Client: The target is a RES domain-containing protein from Pseudomonadota.

Target sequence: MEVRNTQQRLEVAAIHRWSVAQVRLGLLEESPNWDADSPWHNSRFRDPASGQAWVVYVADHAWSGEVRLLDGRAPG

Starting nanobody: QVKLQQSGGGLVQPGGSLRLSCAASESILSLDILGWYRQAPGNQRELVATIIEGGLTRYADSVKGRFTISRDNAKNTVYLQMNNLEPGDTAVYYCNLIRMYSRDNLDAYWGQGTQVTVSS

Co-folded model of the target and the binder:
Amino acid sequence: MEVRNTQQRLEVAAIHRWSVAQVRLGLLEESPNWDADSPWHNSRFRDPASGQAWVVYVADHAWSGEVRLLDGRAPG
Amino acid sequence: QVKLQQSGGGLVQPGGSLRLSCAASESILSLDILGWYRQAPGNQRELVATIIEGGLTRYADSVKGRFTISRDNAKNTVYLQMNNLEPGDTAVYYCNLIRMYSRDNLDAYWGQGTQVTVSS
Repeated sequence: MEVRNTQQRLEVAAIHRWSVAQVRLGLLEESPNWDADSPWHNSRFRDPASGQAWVVYVADHAWSGEVRLLDGRAPG
Repeated sequence: QVKLQQSGGGLVQPGGSLRLSCAASESILSLDILGWYRQAPGNQRELVATIIEGGLTRYADSVKGRFTISRDNAKNTVYLQMNNLEPGDTAVYYCNLIRMYSRDNLDAYWGQGTQVTVSS
């Protein structure tokens, strides 16, 4: 999967929507509120087939949000 | 409601190419999530490629650089171009369309599947 680091609002939203859809299909795992110290709503998504993981920080009107890859060293 | 009709596939030698097509019975919307999945016998279904809003694409690591997903909205069709095929690509391939209304409300549509067999 070619999920990439980004802070572009439309791209963050698209990756977030895709990630949520894959969780509903049972193809990804989600850990809500993964970064508990963040002031932004966030979720960690993980592909169990590859072990790849990323965090989505949800945009608000002041910030575009962020997708951040977790180089395989993220906690489970 | 949306029907996905697949075509393409078949038997090919290693190093060969195939193009899979998936025609939707209705217009494909800009926010629809389109994908190709595959399943080999005894394995779980895996995502091969997806194309989402903004033309963003994602590929499984095993196919990156060899496969290309694309869409033709005028023909309501999504394609998977498969180059340099390997025996490990042998599987039934499924196209998928996800129309998401909210986090908890989506419709998922699946094509009927097409066999791809790569053998020497």

Consultant: All the structures and binding effects we discuss are computed, and none has been measured.

Client: What does M100→V in the nanobody's CDR3 do, numbering sequentially along each chain?

Consultant: The modelled interface deteriorates. M100 lies against R17 and A21 on the target's helix, whereas with valine the complex has no reliable predicted arrangement. A short, branched side chain may be unable to cover the surface that flexible methionine reaches. The starting nanobody remains the working design.

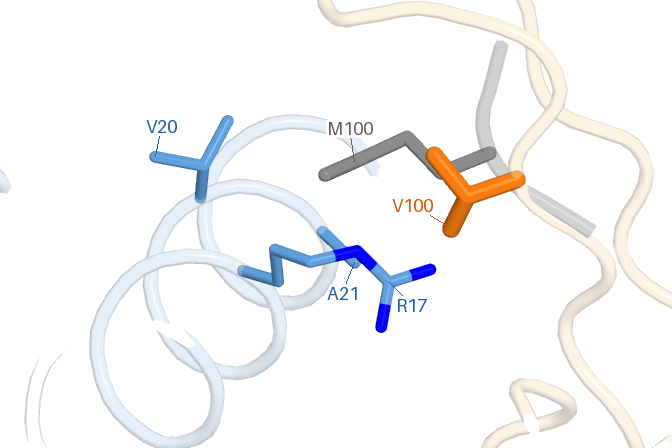
M100→V near target R17, V20 and A21, with the old side chain in gray, the new one in orange and target residues in blue. The close-ups each come from a single predicted structure, whose polar contacts are dashed; the discussion ignores those that don't recur across predictions.

Client: How about E53→W in CDR2?

Consultant: That is a predicted loss, so E53 stays. The glutamate touches target A14 and forms a salt bridge with target R17. Tryptophan removes the charge and adds a bulky ring, either of which could matter, but its placement is too uncertain to describe new contacts.

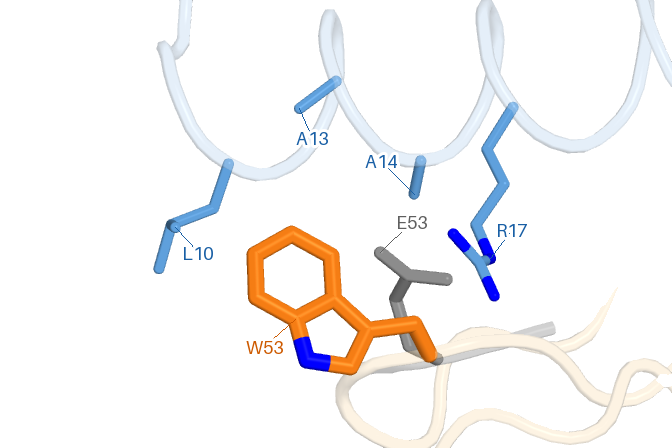
E53→W with target L10, A13, A14 and R17.

Client: What happens with L31→F in CDR1, together with I52→L and Y59→N in CDR2?

Consultant: The modelled interface improves, and all three mutations enter the working design. Position 52 stays against target W18 but trades A14 for I15, a hydrophobic neighbor that suits leucine. L31's backbone hydrogen bond to target R17 disappears, and neither F31 nor N59 holds a steady contact; Y59 only grazed target M1 and E2.

Meanwhile, binder D32 gains a salt bridge to R17, E53 shifts from A14 toward R17, and L56 meets M1. No single mutation can take the credit.

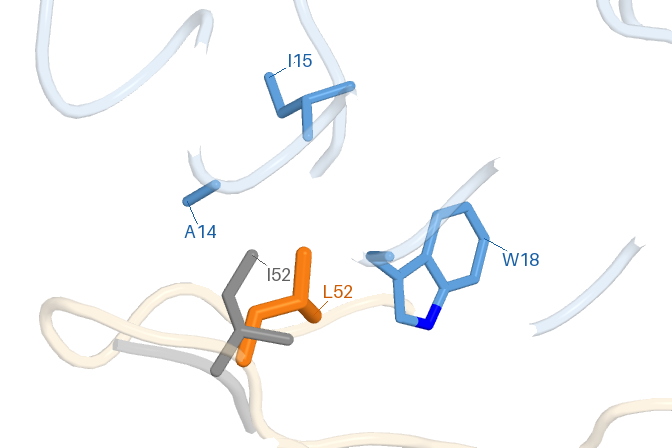
I52→L with target A14, I15 and W18.

Client: And N96→Y in CDR3?

Consultant: The prediction is essentially unchanged, and N96 stays. Asparagine only brushes target L25, while tyrosine reaches Q22 with a hydrogen bond. However, binder Y37 loses its own bond to Q22 and its contact with L27. Although framework residues 44 to 46 find new contacts, this looks more like an exchange than an addition.

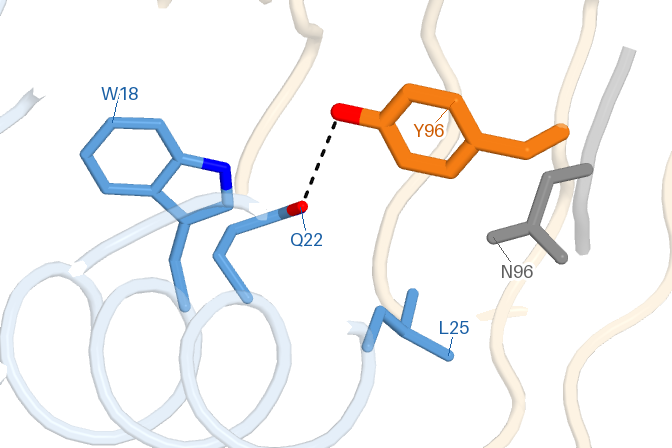
N96→Y with target W18, Q22 and L25.

Client: What comes of R103→W, also in CDR3?

Consultant: There is no clear predicted change, so it is not adopted. R103 rests on target V20 and pairs with E30. Tryptophan gives up that salt bridge and spreads across H16, R17 and V20, while binder D32 loses its bridge to R17. The broader ring contact may roughly offset the lost charge pairs.

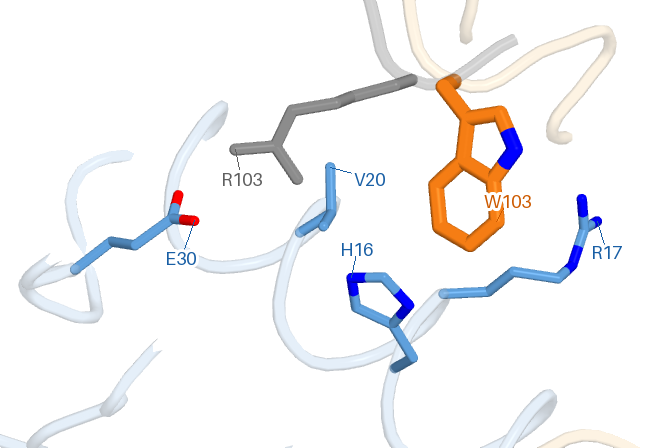
R103→W with target H16, R17, V20 and E30.

Client: How does N105→D in the same loop fare?

Consultant: It is computed to be neutral, and N105 remains. Both side chains only skim target R24. An acid near an arginine might seem attractive, but no salt bridge forms in the model, so proximity alone appears to offer little.

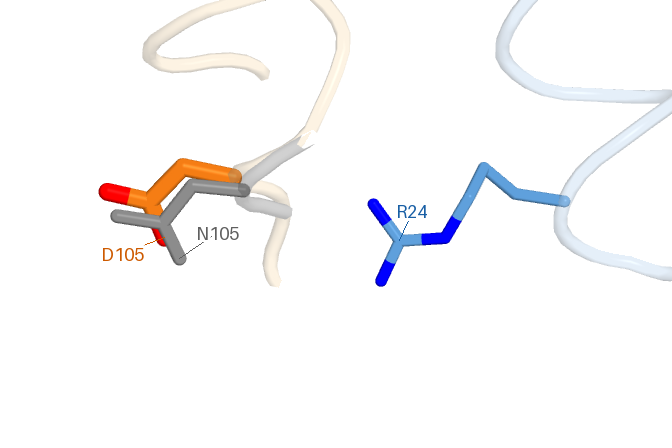
N105→D with target R24.

Client: What about T57→S in CDR2 with R103→K and L106→F in CDR3?

Consultant: The modelled interface holds level, and none is kept. S57 still bonds backbone to backbone with the target's N-terminus, through M1 and V3 instead of M1 and E2. K103 retains V20 but misses E30, and F106 adds L25 to leucine's contacts with A21 and R24. Elsewhere, new contacts such as binder D61 with target Q52 come alongside the loss of D32's salt bridge and T50's hydrogen bond to target W18. These may cancel out.

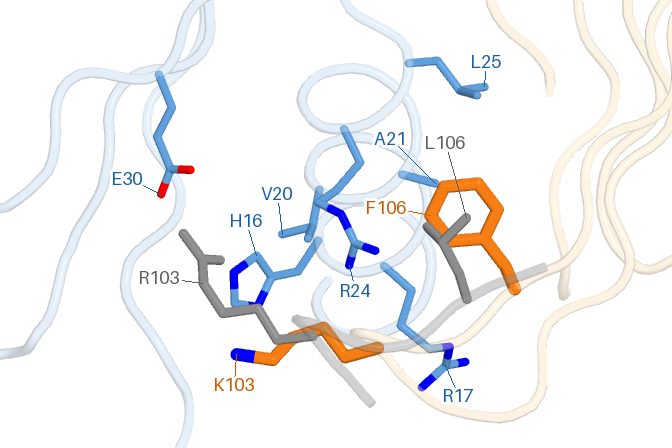
L106→F and R103→K with target H16, R17, V20, A21, R24, L25 and E30.

Client: And T57→I, R103→P and D104→E together?

Consultant: Neither a gain nor a loss is predicted, so the working design stands. I57 keeps the backbone bonds to target M1 and E2, though threonine's additional bond to M1 goes. E104 preserves D104's backbone hydrogen bond with target R24, and binder N59 gains a bond to E2. P103 hardly reaches V20 or R24 and cannot pair with E30. Across these rounds, that salt bridge looks dispensable.

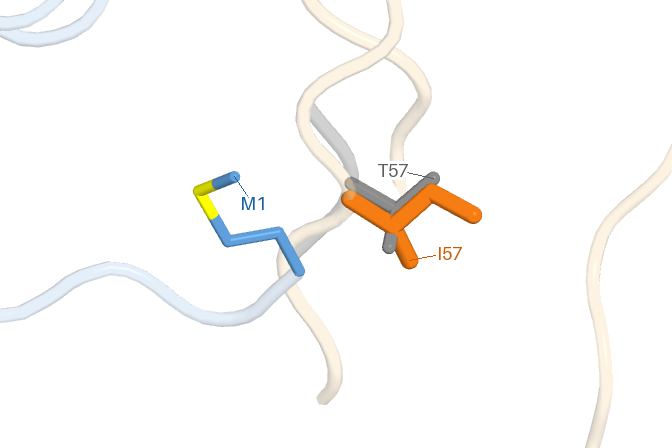
T57→I with target M1.

Client: What does A108→I do in CDR3?

Consultant: It brings a predicted gain and joins the working design. Alanine scarcely reaches target L25, whereas isoleucine settles against both L25 and R24, and binder Y37 now meets L25 too. The larger hydrophobic side chain probably fills spare room at this end of the helix. The gain comes even though binder L56 and T57 lose contacts with target M1.

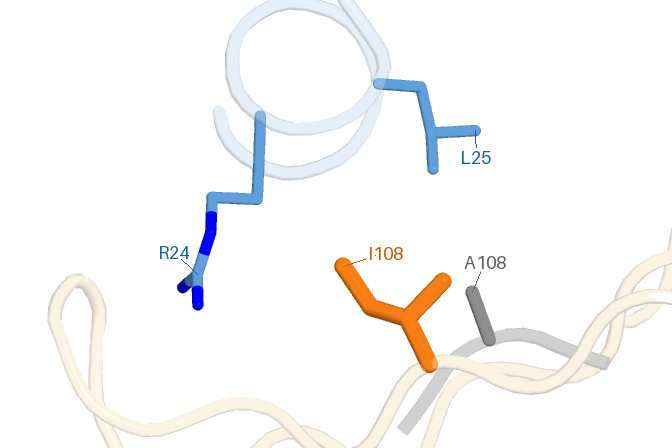
A108→I with target R24 and L25.

Client: What is the outcome of M100→D?

Consultant: It is computed to be unfavorable, and methionine stays. In the working design, M100 lies along target R17 and V20 and has a backbone hydrogen bond with R17. Aspartate forms a salt bridge to R17 but loses that bond and the V20 contact. Binder D32 and E53 already supply acids to R17, so another may be worth less than nonpolar coverage. As with valine, a shorter side chain fares worse.

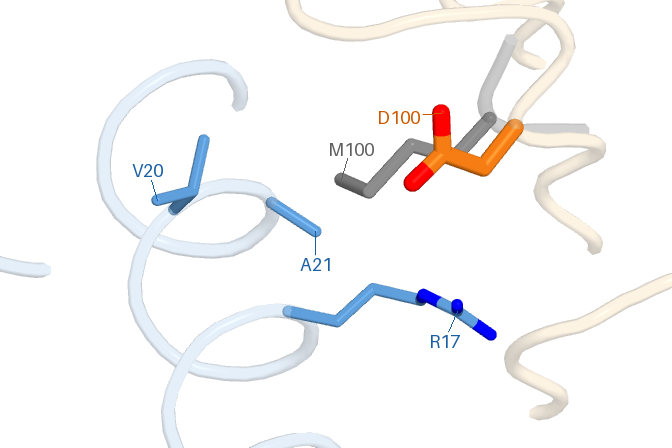
M100→D with target R17, V20 and A21.

Client: How about R58→I in CDR2?

Consultant: The modelled interface improves greatly, and I58 is carried forward. By this stage R58 rests only against target M1. Isoleucine instead nestles against V3 and W18, while binder L52 gains contact with A14 and I15, and L56 with I15. These target residues form a hydrophobic patch, and a compact, uncharged side chain plausibly lets CDR2 close over it better than a long, charged one does.

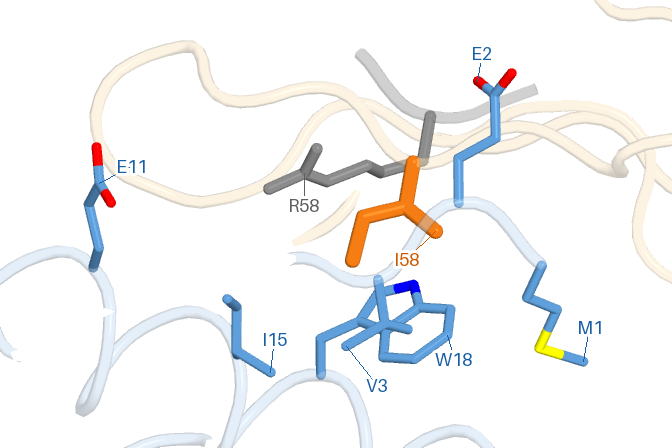
R58→I with target M1, E2, V3, E11, I15 and W18.

Client: What follows from I33→V in CDR1?

Consultant: A predicted loss follows, so I33 is retained. Both residues touch target W18, and binder L47, T50 and I58 even pick up contacts, so the contacts alone do not explain it. Valine is one carbon smaller and may fit the ring less snugly.

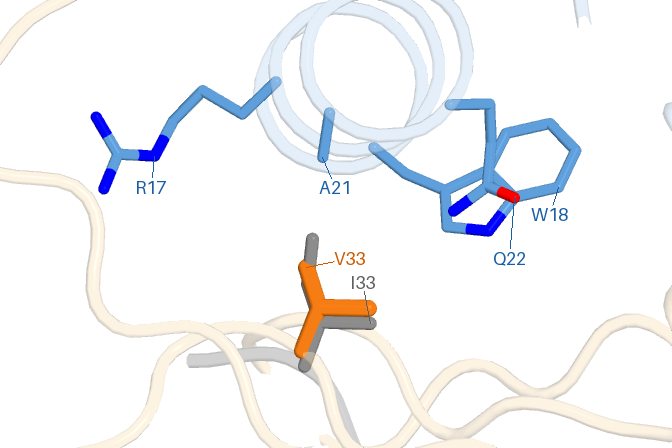
I33→V with target R17, W18, A21 and Q22.

Client: And T50→V in CDR2?

Consultant: The modelled interface deteriorates, and T50 stays. Threonine hydrogen bonds to target W18. Valine has nearly the same shape and still touches the ring, but lacks the hydroxyl for that bond. Binder Y37 and I98 also lose target L25, and I58 loses V3. I infer that a small polar group helps seat W18, even in hydrophobic surroundings.

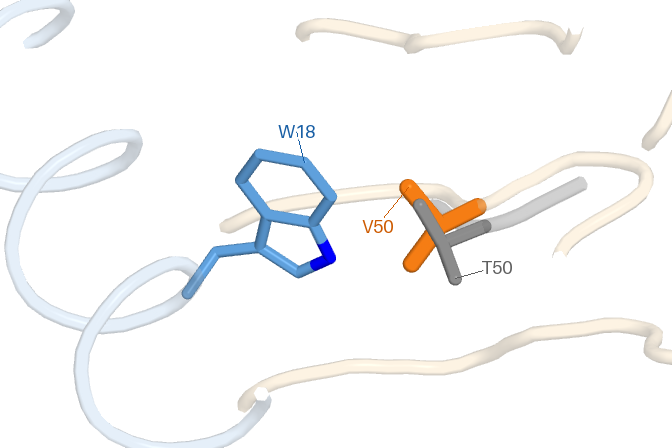
T50→V with target W18.

Client: What happens with I58→K, N59→Y and I108→A?

Consultant: There is a large predicted loss, and the set is dropped. K58 still touches target V3 and W18 but brings a charge to that patch. Y59 lacks the backbone bond that N59 now makes with target E2. A108 is left with a marginal contact to L25, and binder Y37 loses L25 while D61 loses M1. The result fits the earlier gains from isoleucine at 58 and 108, though this round cannot divide the cost among the mutations.

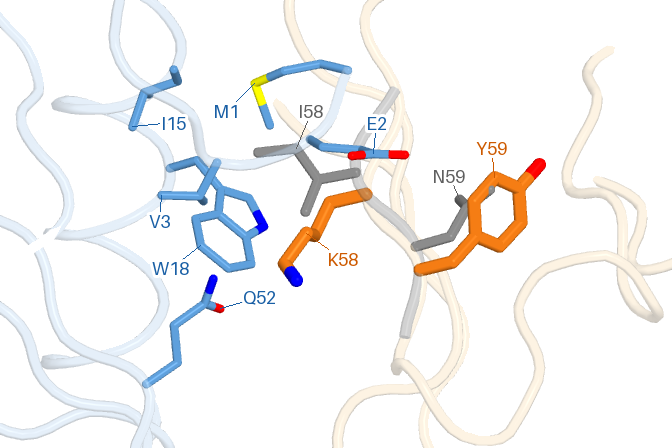
I58→K and N59→Y with target M1, E2, V3, I15, W18 and Q52.

Client: How do T50→W, N59→Y and M100→R fare together?

Consultant: They are computed to be unfavorable, leaving the working design as it is. W50 touches target W18 and Q22 but gives up threonine's hydrogen bond, while Y59 keeps the backbone bond to E2. R100 loses methionine's V20 contact and backbone bond, and places a positive charge beside target R17. Repulsion there and the lost bond at 50 are both plausible causes, but neither is isolated.

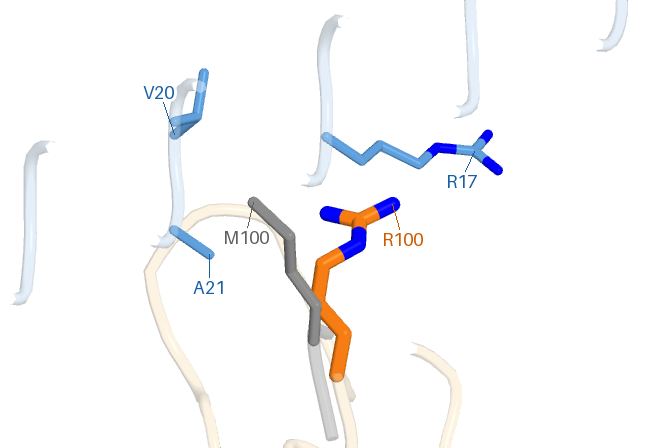
M100→R with target R17, V20 and A21.

Client: What about N59→Y alone?

Consultant: The prediction hardly moves, and N59 stays. Either residue can bond to target E2 through the backbone, which needs no particular side chain. Nearby contacts shuffle, with binder L47 moving from target W18 to M1 and I58 losing V3. This suggests that the previous two losses arise mainly from the other mutations.

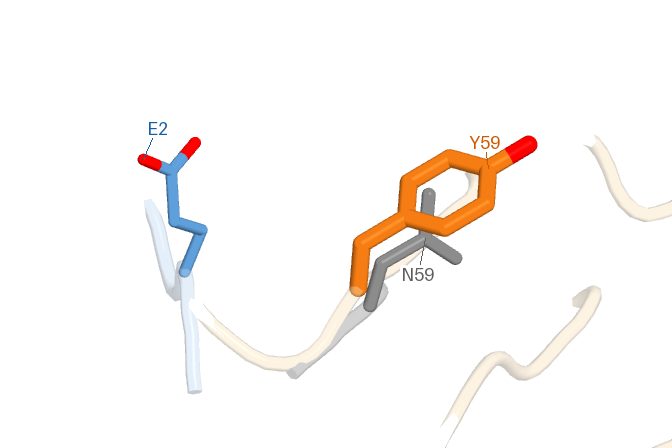
N59→Y with target E2.

Client: Which design is best overall?

Consultant: The one carrying L31→F, I52→L, R58→I, Y59→N and A108→I. Its interface is confidently modelled and shows a large predicted gain over the start.

Final nanobody: QVKLQQSGGGLVQPGGSLRLSCAASESILSFDILGWYRQAPGNQRELVATILEGGLTINADSVKGRFTISRDNAKNTVYLQMNNLEPGDTAVYYCNLIRMYSRDNLDIYWGQGTQVTVSS

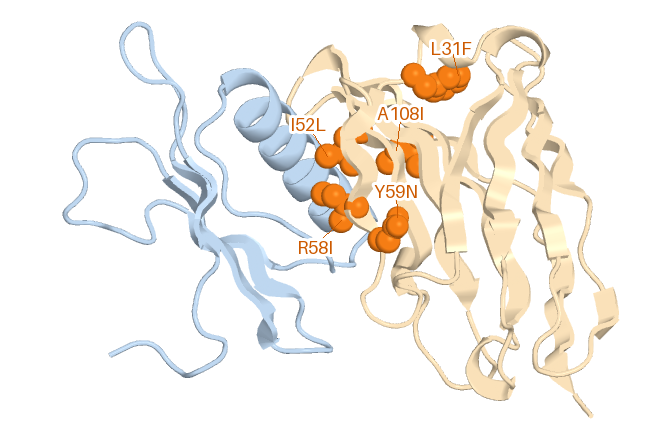
The whole final complex, with the target in pale blue, the binder in pale orange and side chains that differ from the start as orange spheres.

Client: So what does this target want from a binder?

Consultant: The predictions favor close hydrophobic coverage of its helix from A14 to L25, along with V3. Around target W18, they favor isoleucine at binder positions 33 and 58 and a hydrogen-bonding threonine at 50, with L52 and L56 covering I15. Target L25 is best served by a substantial nonpolar residue at 108, supported by Y37, I98 and W110. At target R17, they favor the acids D32 and E53, plus a long, uncharged methionine at 100 that also reaches V20.

They disfavor a positive charge at 58, shrinking 33 or 108, losing the hydroxyl at 50, tryptophan at 53, and short or charged residues at 100. Positions 59, 103 and 105 look tolerant of the replacements tried, and a new hydrogen bond or salt bridge does not by itself bring a predicted gain.